Side-chain swaps in a nanobody against a Pseudomonadota amidohydrolase family protein

The target, an amidohydrolase family protein or possibly one domain of it: GIRGIRFNLTRPGGAGAELIKPLAERVAGLGWHVQIHMTAEGILENLPKISGLPTDLVIDHMGRIPGDMGTAHAAYAAILGLIDAGNTWVKLSGVYHESTVGPPSYSDRAAVGAAFAQAAPERMLWGSDWPHPTASRGEVPMPDDAAMMDLFASWVPRQRDRKRILVDNPAALYGF

The starting nanobody: EVQLVESGGGLVQAGGSLRLSCVASGITIENHLMAWYRQPPGNERDWVATIFLIITAYADSVKGRFTVSRDNAKNTLYLQMNSLEPEDTATYYCWDYDGDIWGQGTLVTVSS

Structure prediction before any mutation:
């Protein structure tokens, strides 16, 4: 069943961010979360609209922080602030978004993922950016293939943190 | 082709009521997040109301006066507007969030 509302708000000048708070208020009693896909600039512009939600908030693709800026980008600090407020989760996914280095390593974006995992492993989720219908419905992410798990392990070298990100965190967010 | 067509706008006295319709073709809107926006003369588009499944939400300026609803059999979104005020004067647009499709708009003019 449906467990949340996902907003894909990457269109330049697009409408929709103003819907986030009103809908979050309506679905909080259902235990639904809100999930957003925005650019890093979009997150900064819309920070008041996604702060203080009465639901959990899931940020897709590490906030699409550009790899060439990394943790120096203002959105990184802003997302950590949302995490500190206690309702925000970050999905370690979409490594190809805004990577200057590109394949096969995506090392610039991978460094952002590693930084998030080091800063707040208790608020990270692992997810692929593949077209998985169950992932789009907020269900527990399916394990990726061995290559994706090797990439994940390079971001999150401690097994305790990997278990937290793969098992404990989605159990806490999705209630299973 | 996918289209949203609004109708029901017009001139109405303050305190009056209107019902706007948005008929969708080329898509089925039953499970879509649908919204009404309005653009007052010379201003930006403002959000008015939203419906997703059975969940509805409203801008503060219209709460208690406007009601959004959907008839899935007719593939039609509605906006019932009661207790209209001159500040409600605007072109009203229907928006399908999922498809990022806008209607052409219908003009509502509320005279004092």
């Amino acid at each position: 069943g449906i467990r949340g509302i996902r907003f894909n708000l990457t269109r330049p000048g697009g409408a929709g961010a103003e819907l986030i708070k009103p809908l979050a208020e309506r679905v909080a009693g259902l235990g639904w979360h809100v999930q957003i896909h925005m650019t890093a600039e979009g997150i900064l512009e819309n920070l008041p609209k996604i702060s203080g939600l009465p639901t959990d908030l899931v940020i897709d693709h590490m906030g699409r922080i550009p790899g060439d800026m990394g943790t120096a980008h203002a959105a990184y600090a802003a997302i950590l602030g949302l995490i500190d407020a206690g309702n925000t989760w970050v999905k370690l996914s979409g490594v190809y978004h805004e990577s200057t280095v590109g394949p096969p390593s995506y090392s610039d974006r991978a460094a952002v993922g590693a930084a998030f995992a080091q800063a707040a492993p208790e608020r990270m989720l692992w997810g692929s950016d593949w077209p998985h219908p169950t992932a789009s419905r907020g269900e527990v992410p399916m394990p990726d293939d061995a290559a994706m798990m090797d990439l994940f392990a390079s971001w999150v070298p401690r097994q305790r943190d990997r278990k937290r990100i793969l098992v404990d965190n989605p159990a806490a967010l999705y209630g299973f | 082709e996918v289209q949203l067509v609004e109708s029901g706008g017009g001139l109405v006295q303050a305190g009056g009521s209107l019902r706007l319709s948005c008929v969708a073709s080329g898509i089925t809107i039953e499970n879509h997040l649908m919204a009404w926006y309005r653009q007052p003369p010379g201003n930006e588009r403002d959000w008015v109301a939203t419906i997703f499944l059975i969940i509805t939400a409203y801008a503060d300026s219209v709460k208690g006066r406007f009601t959004v609803s959907r008839d899935n059999a007719k593939n039609t979104l509605y906006l019932q507007m009661n207790s209209l005020e001159p500040e409600d004067t605007a072109t009203y647009y229907c928006w399908d969030y999922d498809g990022d499709i806008w209607g052409q708009g219908t003009l509502v003019t509320v005279s004092s």

The site combines a helical face (target Glu18, Leu19, Pro22, Leu23, Arg26 and Val27), a strand (Ile5 to Asn8) and nearby loop residues, including Arg11, Ala15 and Gly16. The binder meets it with all three CDR loops and part of its framework. Numbering is sequential along each chain and follows no antibody scheme.

All structures and binding effects here are model predictions, not experimental findings. Each trial alters the template, meaning the best design so far.

1. In the binder's CDR2, Phe52 rests on target Ile5 and the backbone of Thr56 hydrogen-bonds to Arg26. In CDR3, Tyr97 lies against target Phe7 and bonds to the Asn8 backbone. How would you categorise Phe52→Thr, Thr56→Val and Tyr97→Arg together? Strongly affinity-reducing, by prediction, with no reliable bound arrangement. Removing two aromatic rings from hydrophobic partners may be costly, but the three swaps cannot be separated.

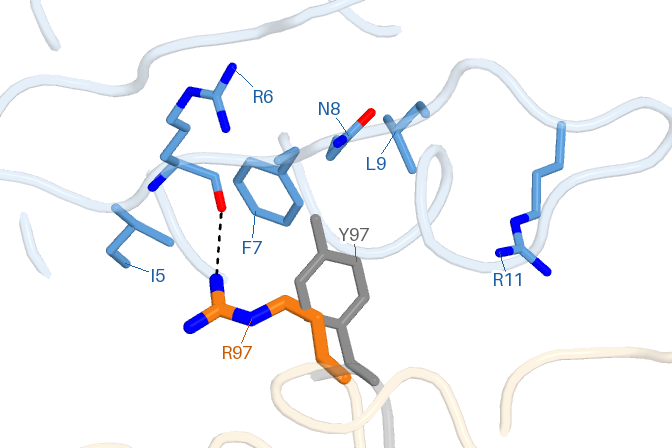
Tyr97→Arg beside target Phe7, Asn8 and Arg11, with the old side chain gray, the new one orange and target residues blue. In every panel, a dashed line is a polar contact in that particular model; the text goes by what most predictions agree on, which may be fewer bonds.

2. Binder Phe52 and Tyr97 cover target Ile5 and Phe7, while Trp95 in CDR3 lies over Ala15 and Gly16. What do Phe52→Arg, Trp95→Leu and Tyr97→Leu do to binding? They are predicted to impair it severely, and the model cannot place the binder with confidence. A charge beside Ile5, a smaller cover for Gly16 and the loss of a hydrogen-bonding group could each contribute.

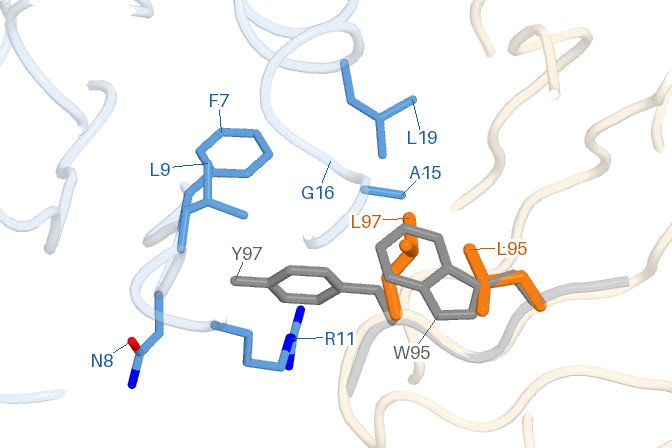
Tyr97→Leu and Trp95→Leu, overlaid on the template's pose, near target Phe7, Asn8, Ala15 and Gly16.

3. Binder Tyr97 both touches target Phe7 and bonds to the Asn8 backbone. Is binding impaired by Tyr97→Trp alone? Yes, greatly, in the prediction. The tryptophan reaches target Phe7, Asn8, Leu9, Gly16 and Leu19, and a backbone hydrogen bond forms with Arg11, but the bond to Asn8 is gone. Broader contact apparently does not make up for that bond or for a poorer fit.

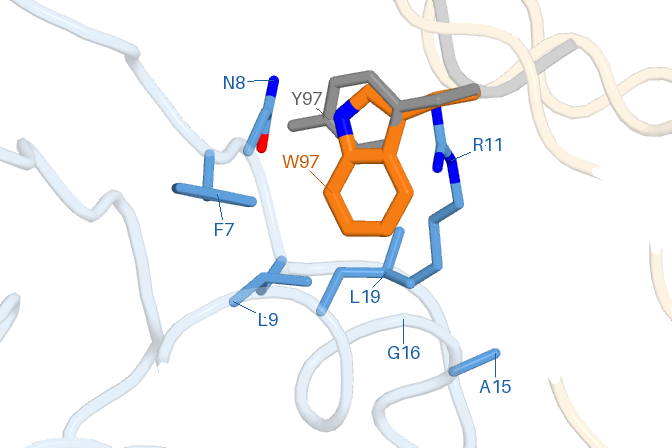
Tyr97→Trp among target Phe7, Asn8, Leu9, Arg11, Gly16 and Leu19.

4. Binder Leu33, in CDR1, sits against Leu23 on the target's helix. Is binding enhanced by Leu33→Tyr? No, predicted binding is sharply diminished, and no dependable pose emerges. A long, rigid ring with a polar tip probably fits poorly where two leucines meet.

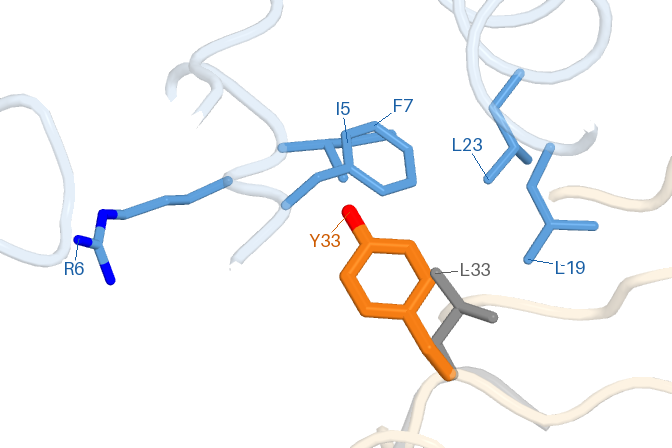
Leu33→Tyr, overlaid on the template's pose, near target Phe7, Leu19 and Leu23.

5. Binder Glu30 in CDR1 and Ile54 in CDR2 have no lasting contact with the target, while Phe52 touches target Ile5. Where would you place Glu30→Ala, Phe52→Ile and Ile54→Phe as a set? They are affinity-enhancing in the model, and all three enter the template. Phe54 now rests on target Leu30, Ile52 just grazes Leu23, and Ala30 stays clear. Binder Leu33 also picks up target Leu19. Extending the hydrophobic contact along the helix is a plausible cause, though no single swap can claim the gain.

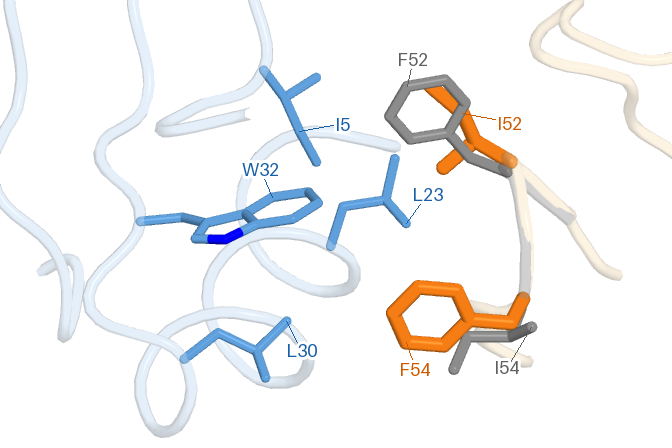
Phe52→Ile and Ile54→Phe with target Ile5, Leu23, Leu30 and Trp32.

6. Binder Leu33 now touches target Leu19, Thr50 in CDR2 meets Leu19 and Leu23, and Asp100 in CDR3 forms a salt bridge with Arg11. What happens to binding with Leu33→Phe, Thr50→Ile and Asp100→Thr? It is expected to suffer badly, and the binder finds no convincing position. Two larger side chains may crowd the target's leucines, although the removal of the charge is not tested separately here.

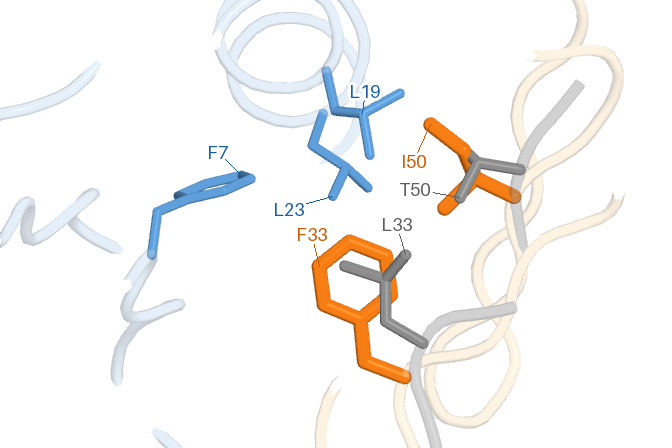
Leu33→Phe and Thr50→Ile near target Phe7, Leu19 and Leu23.

7. In this template, binder Tyr97 still lies on target Phe7 and bonds to the Asn8 backbone. Does Tyr97→Trp impair binding in this setting? Yes, predicted binding is impaired, though the drop is smaller than in trial 3. The tryptophan spreads over target Phe7, Leu9, Gly16 and Leu19, again without bonding to Asn8. Seeing this twice suggests that the bond, or the fit allowing it, matters more than extra surface.

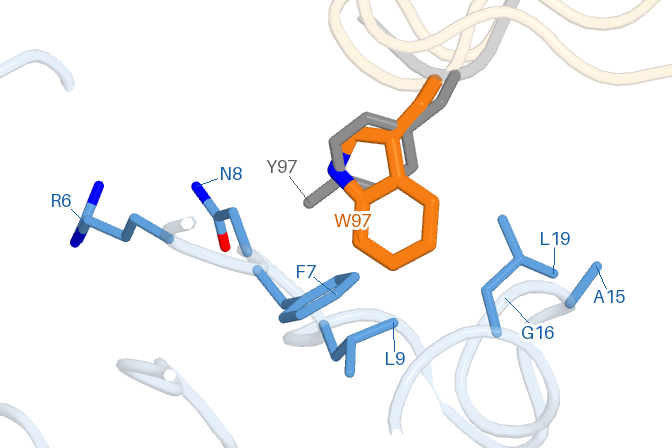
Tyr97→Trp among target Phe7, Asn8, Leu9, Gly16 and Leu19.

8. Binder Leu33 and Thr50 share target Leu19, Thr50 also meets Leu23, and Tyr97 holds the strand at Phe7 and Asn8. Do Leu33→Thr, Thr50→Ser and Tyr97→Gly enhance binding? No, computed binding is greatly diminished, with no trustworthy complex. All three side chains shrink, which probably leaves the target's hydrophobic surface poorly covered.

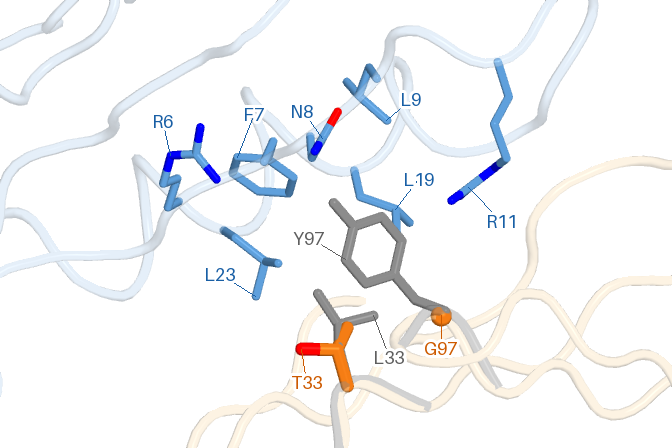
Tyr97→Gly and Leu33→Thr, overlaid on the template's pose, near target Phe7, Asn8, Leu19 and Leu23.

9. Binder Thr28, in CDR1, makes no persistent contact with the target. Into which category does Thr28→Asn fall? It is affinity-neutral by prediction, and the template keeps threonine. The asparagine makes no lasting contact either, as one would expect of a polar exchange away from the interface.

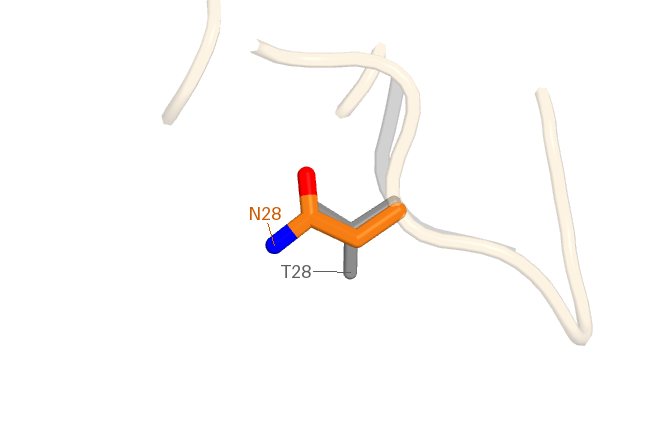
Thr28→Asn, with no target residue near enough to be drawn.

10. Binder Leu33 rests on target Leu19, Leu53 in CDR2 brushes Ile2 and Trp32, and Tyr97 engages Phe7 and Asn8. How do Leu33→Tyr, Leu53→Ile and Tyr97→Trp affect binding? They impair it heavily in the model. Tyr33 meets target Ile5 instead, Ile53 skims only Ile2, and binder Ile52 settles on Leu23. Trp97 touches target Phe7 and Leu19, trading the Asn8 bond for a backbone bond with Arg11. Both aromatic swaps fare poorly alone, so they are the likelier causes.

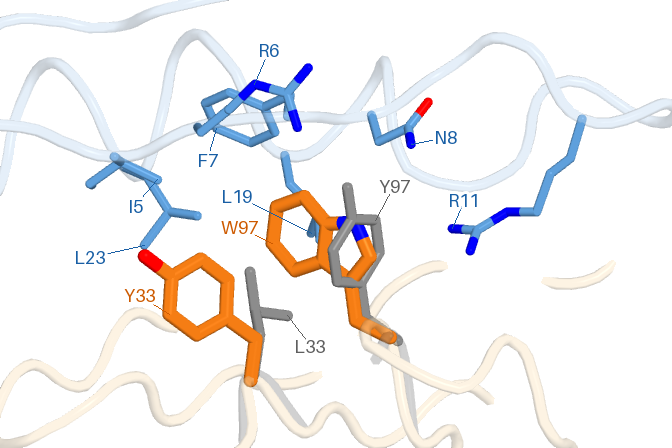
Tyr97→Trp and Leu33→Tyr with target Ile5, Phe7, Asn8, Arg11 and Leu19.

11. Binder Tyr97 remains against target Phe7, bonded to the Asn8 backbone. Is binding impaired by Tyr97→His? Not at all; it is predicted to be enhanced, and His97 joins the template. The histidine keeps both interactions and also lies against Asn8. Binder Leu33 shifts from target Leu19 to Phe7 and Leu23, and framework Tyr37 gains a hydrogen bond to the target's Gly16 backbone. A smaller ring that can still hydrogen-bond seems to let its neighbours seat better.

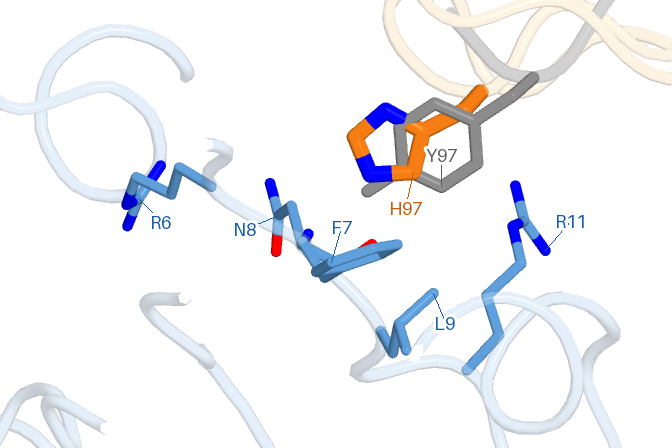
Tyr97→His beside target Phe7, Asn8 and Leu9.

12. Binder Ala57 in CDR2 touches target Pro22, Trp95 covers Ala15 and Gly16, and Asp100 pairs with Arg11. Is binding enhanced by Ala57→Tyr, Trp95→Gln and Asp100→Ser? No, the model has it much diminished. Tyr57 reaches target Leu19, Pro22 and Arg26, but Gln95 hardly meets Ala15 and Ser100 hardly meets Arg11. Binder Asn31 and Leu53 gain target Ile2 and Trp32 respectively, while Tyr37 loses its Gly16 bond and all hold on Glu18. The binder may be tilting away from the start of the helix, pushed by the tyrosine or released by the missing tryptophan.

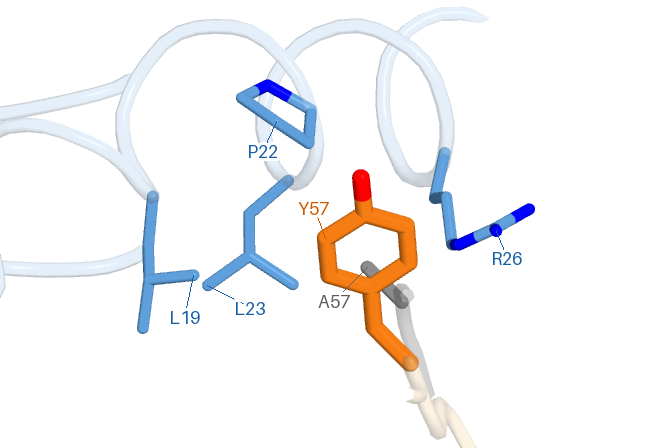
Ala57→Tyr near target Leu19, Pro22, Leu23 and Arg26.

13. Binder Ala35, at the end of CDR1, lightly touches target Leu19. How would you categorise Ala35→Met? Strongly affinity-reducing, according to the model, which offers no credible pose. A light contact need not mean spare room, and methionine is probably too long for the space beside Leu19.

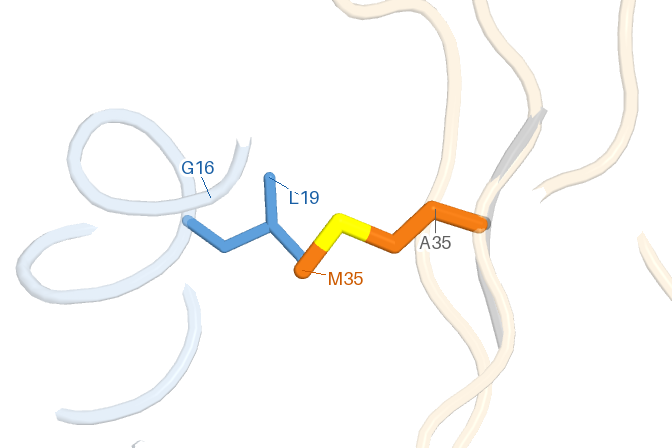
Ala35→Met, overlaid on the template's pose, near target Gly16 and Leu19.

14. In the current template, binder Ile52 sits against target Ile5. What does Ile52→Thr do to binding? It is predicted to impair it severely, leaving the binder's placement uncertain. Threonine is branched like isoleucine, but shorter and polar. Since phenylalanine and isoleucine both serve here, the position appears to need a sizeable hydrophobic group, which may also help explain trials 1 and 2.

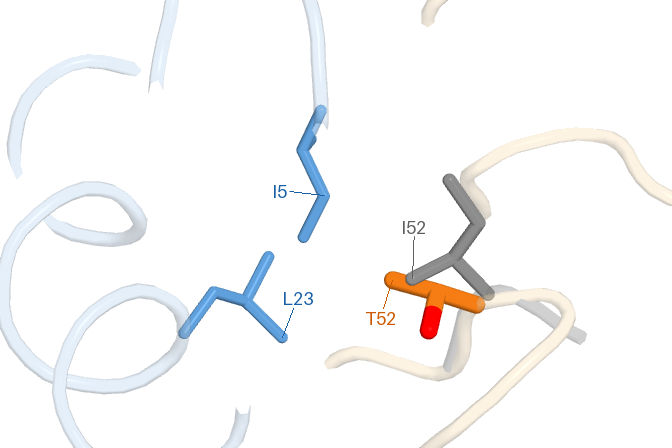
Ile52→Thr, overlaid on the template's pose, near target Ile5 and Leu23.

15. Binder Asp100 lies against target Arg11 and forms a salt bridge with it. Is binding impaired by Asp100→Glu? No, predicted binding is preserved, and the template keeps aspartate. Glutamate retains the bridge without the close packing. Two flexible, charged side chains can presumably accommodate the extra length.

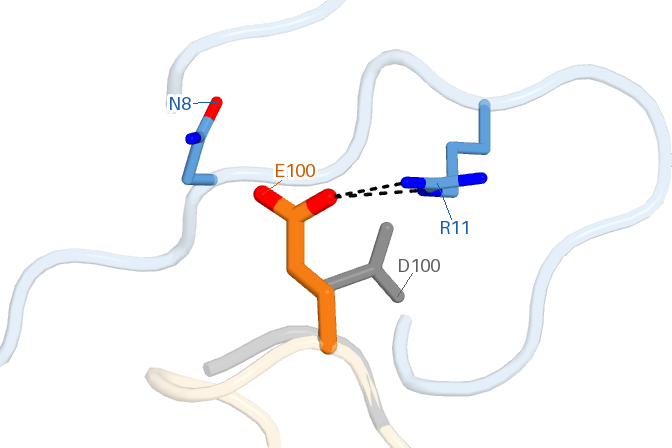
Asp100→Glu near target Asn8 and Arg11.

16. Binder Thr50 meets target Leu19 and Leu23, Leu53 touches Ile2, and Asp100 pairs with Arg11. Do Thr50→Arg, Leu53→Pro and Asp100→Arg enhance binding? No, it is expected to fall steeply, and no reliable complex is found. One arginine would crowd the target's leucines, the other would face a like charge, and proline could distort CDR2. Any of these might be responsible.

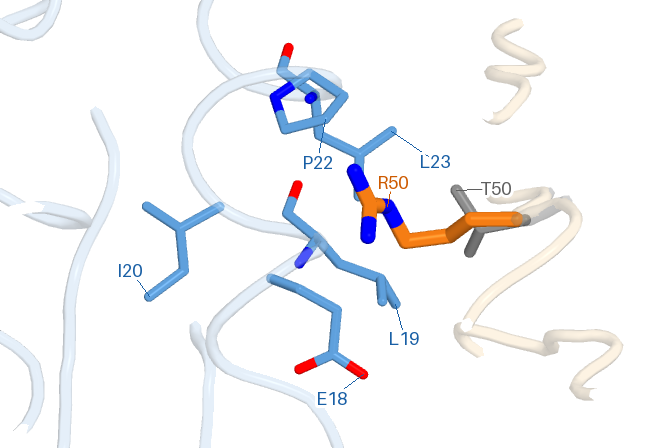
Thr50→Arg, overlaid on the template's pose, near target Leu19, Pro22 and Leu23.

17. Binder Asp100 still holds its salt bridge to target Arg11. How would you categorise Asp100→Ser alone? Affinity-neutral in the prediction, so aspartate stays. Serine makes no lasting contact with the target, suggesting that the bridge adds little, perhaps because water competes for both charges. The loss in trial 12 therefore more likely comes from its other swaps.

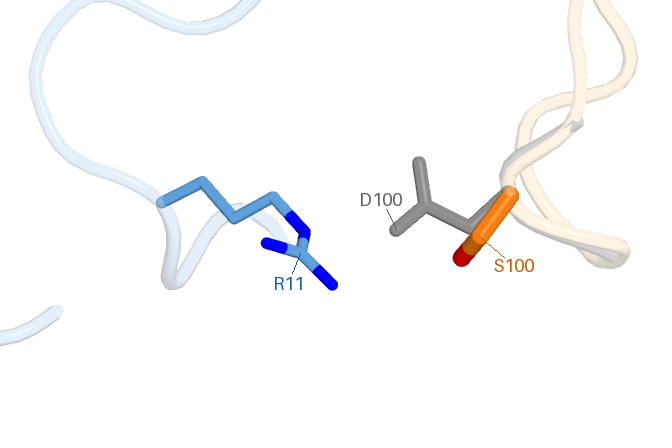
Asp100→Ser near target Arg11.

The best design is the template from trial 11, carrying Glu30→Ala, Phe52→Ile, Ile54→Phe and Tyr97→His. It is predicted to bind far better than the starting nanobody, with a confidently modelled interface.

Its sequence: EVQLVESGGGLVQAGGSLRLSCVASGITIANHLMAWYRQPPGNERDWVATIILFITAYADSVKGRFTVSRDNAKNTLYLQMNSLEPEDTATYYCWDHDGDIWGQGTLVTVSS

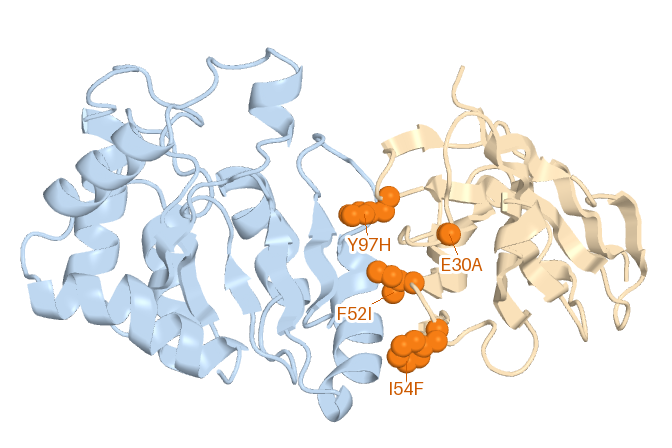
The whole final complex, with the target pale blue, the binder pale orange and the side chains that differ from the start as orange spheres.

So what does this target want? The predictions favor closely fitted hydrophobic cover of its helix and strand. On the binder, that means leucine at 33 against target Phe7 and Leu23, small residues at 35 and probably 50 beside Leu19, and a substantial nonpolar side chain at 52 against Ile5. Phe54, against target Leu30, belongs to a favorable set of swaps. At binder position 97, a compact ring that touches target Phe7 and bonds to the Asn8 backbone does best, with histidine ahead of tyrosine and tryptophan behind both.

Binder Tyr37, Trp47, Ile55, Thr56, Ala57, Trp95 and Trp102 complete the contact from target Ala15 to Val27, though none is tested alone. Binder position 28 accepts asparagine, and position 100 accepts glutamate or serine. The predictions argue against tyrosine at 33, methionine at 35, threonine at 52 and tryptophan at 97, and more generally against adding bulk merely to touch more of the target.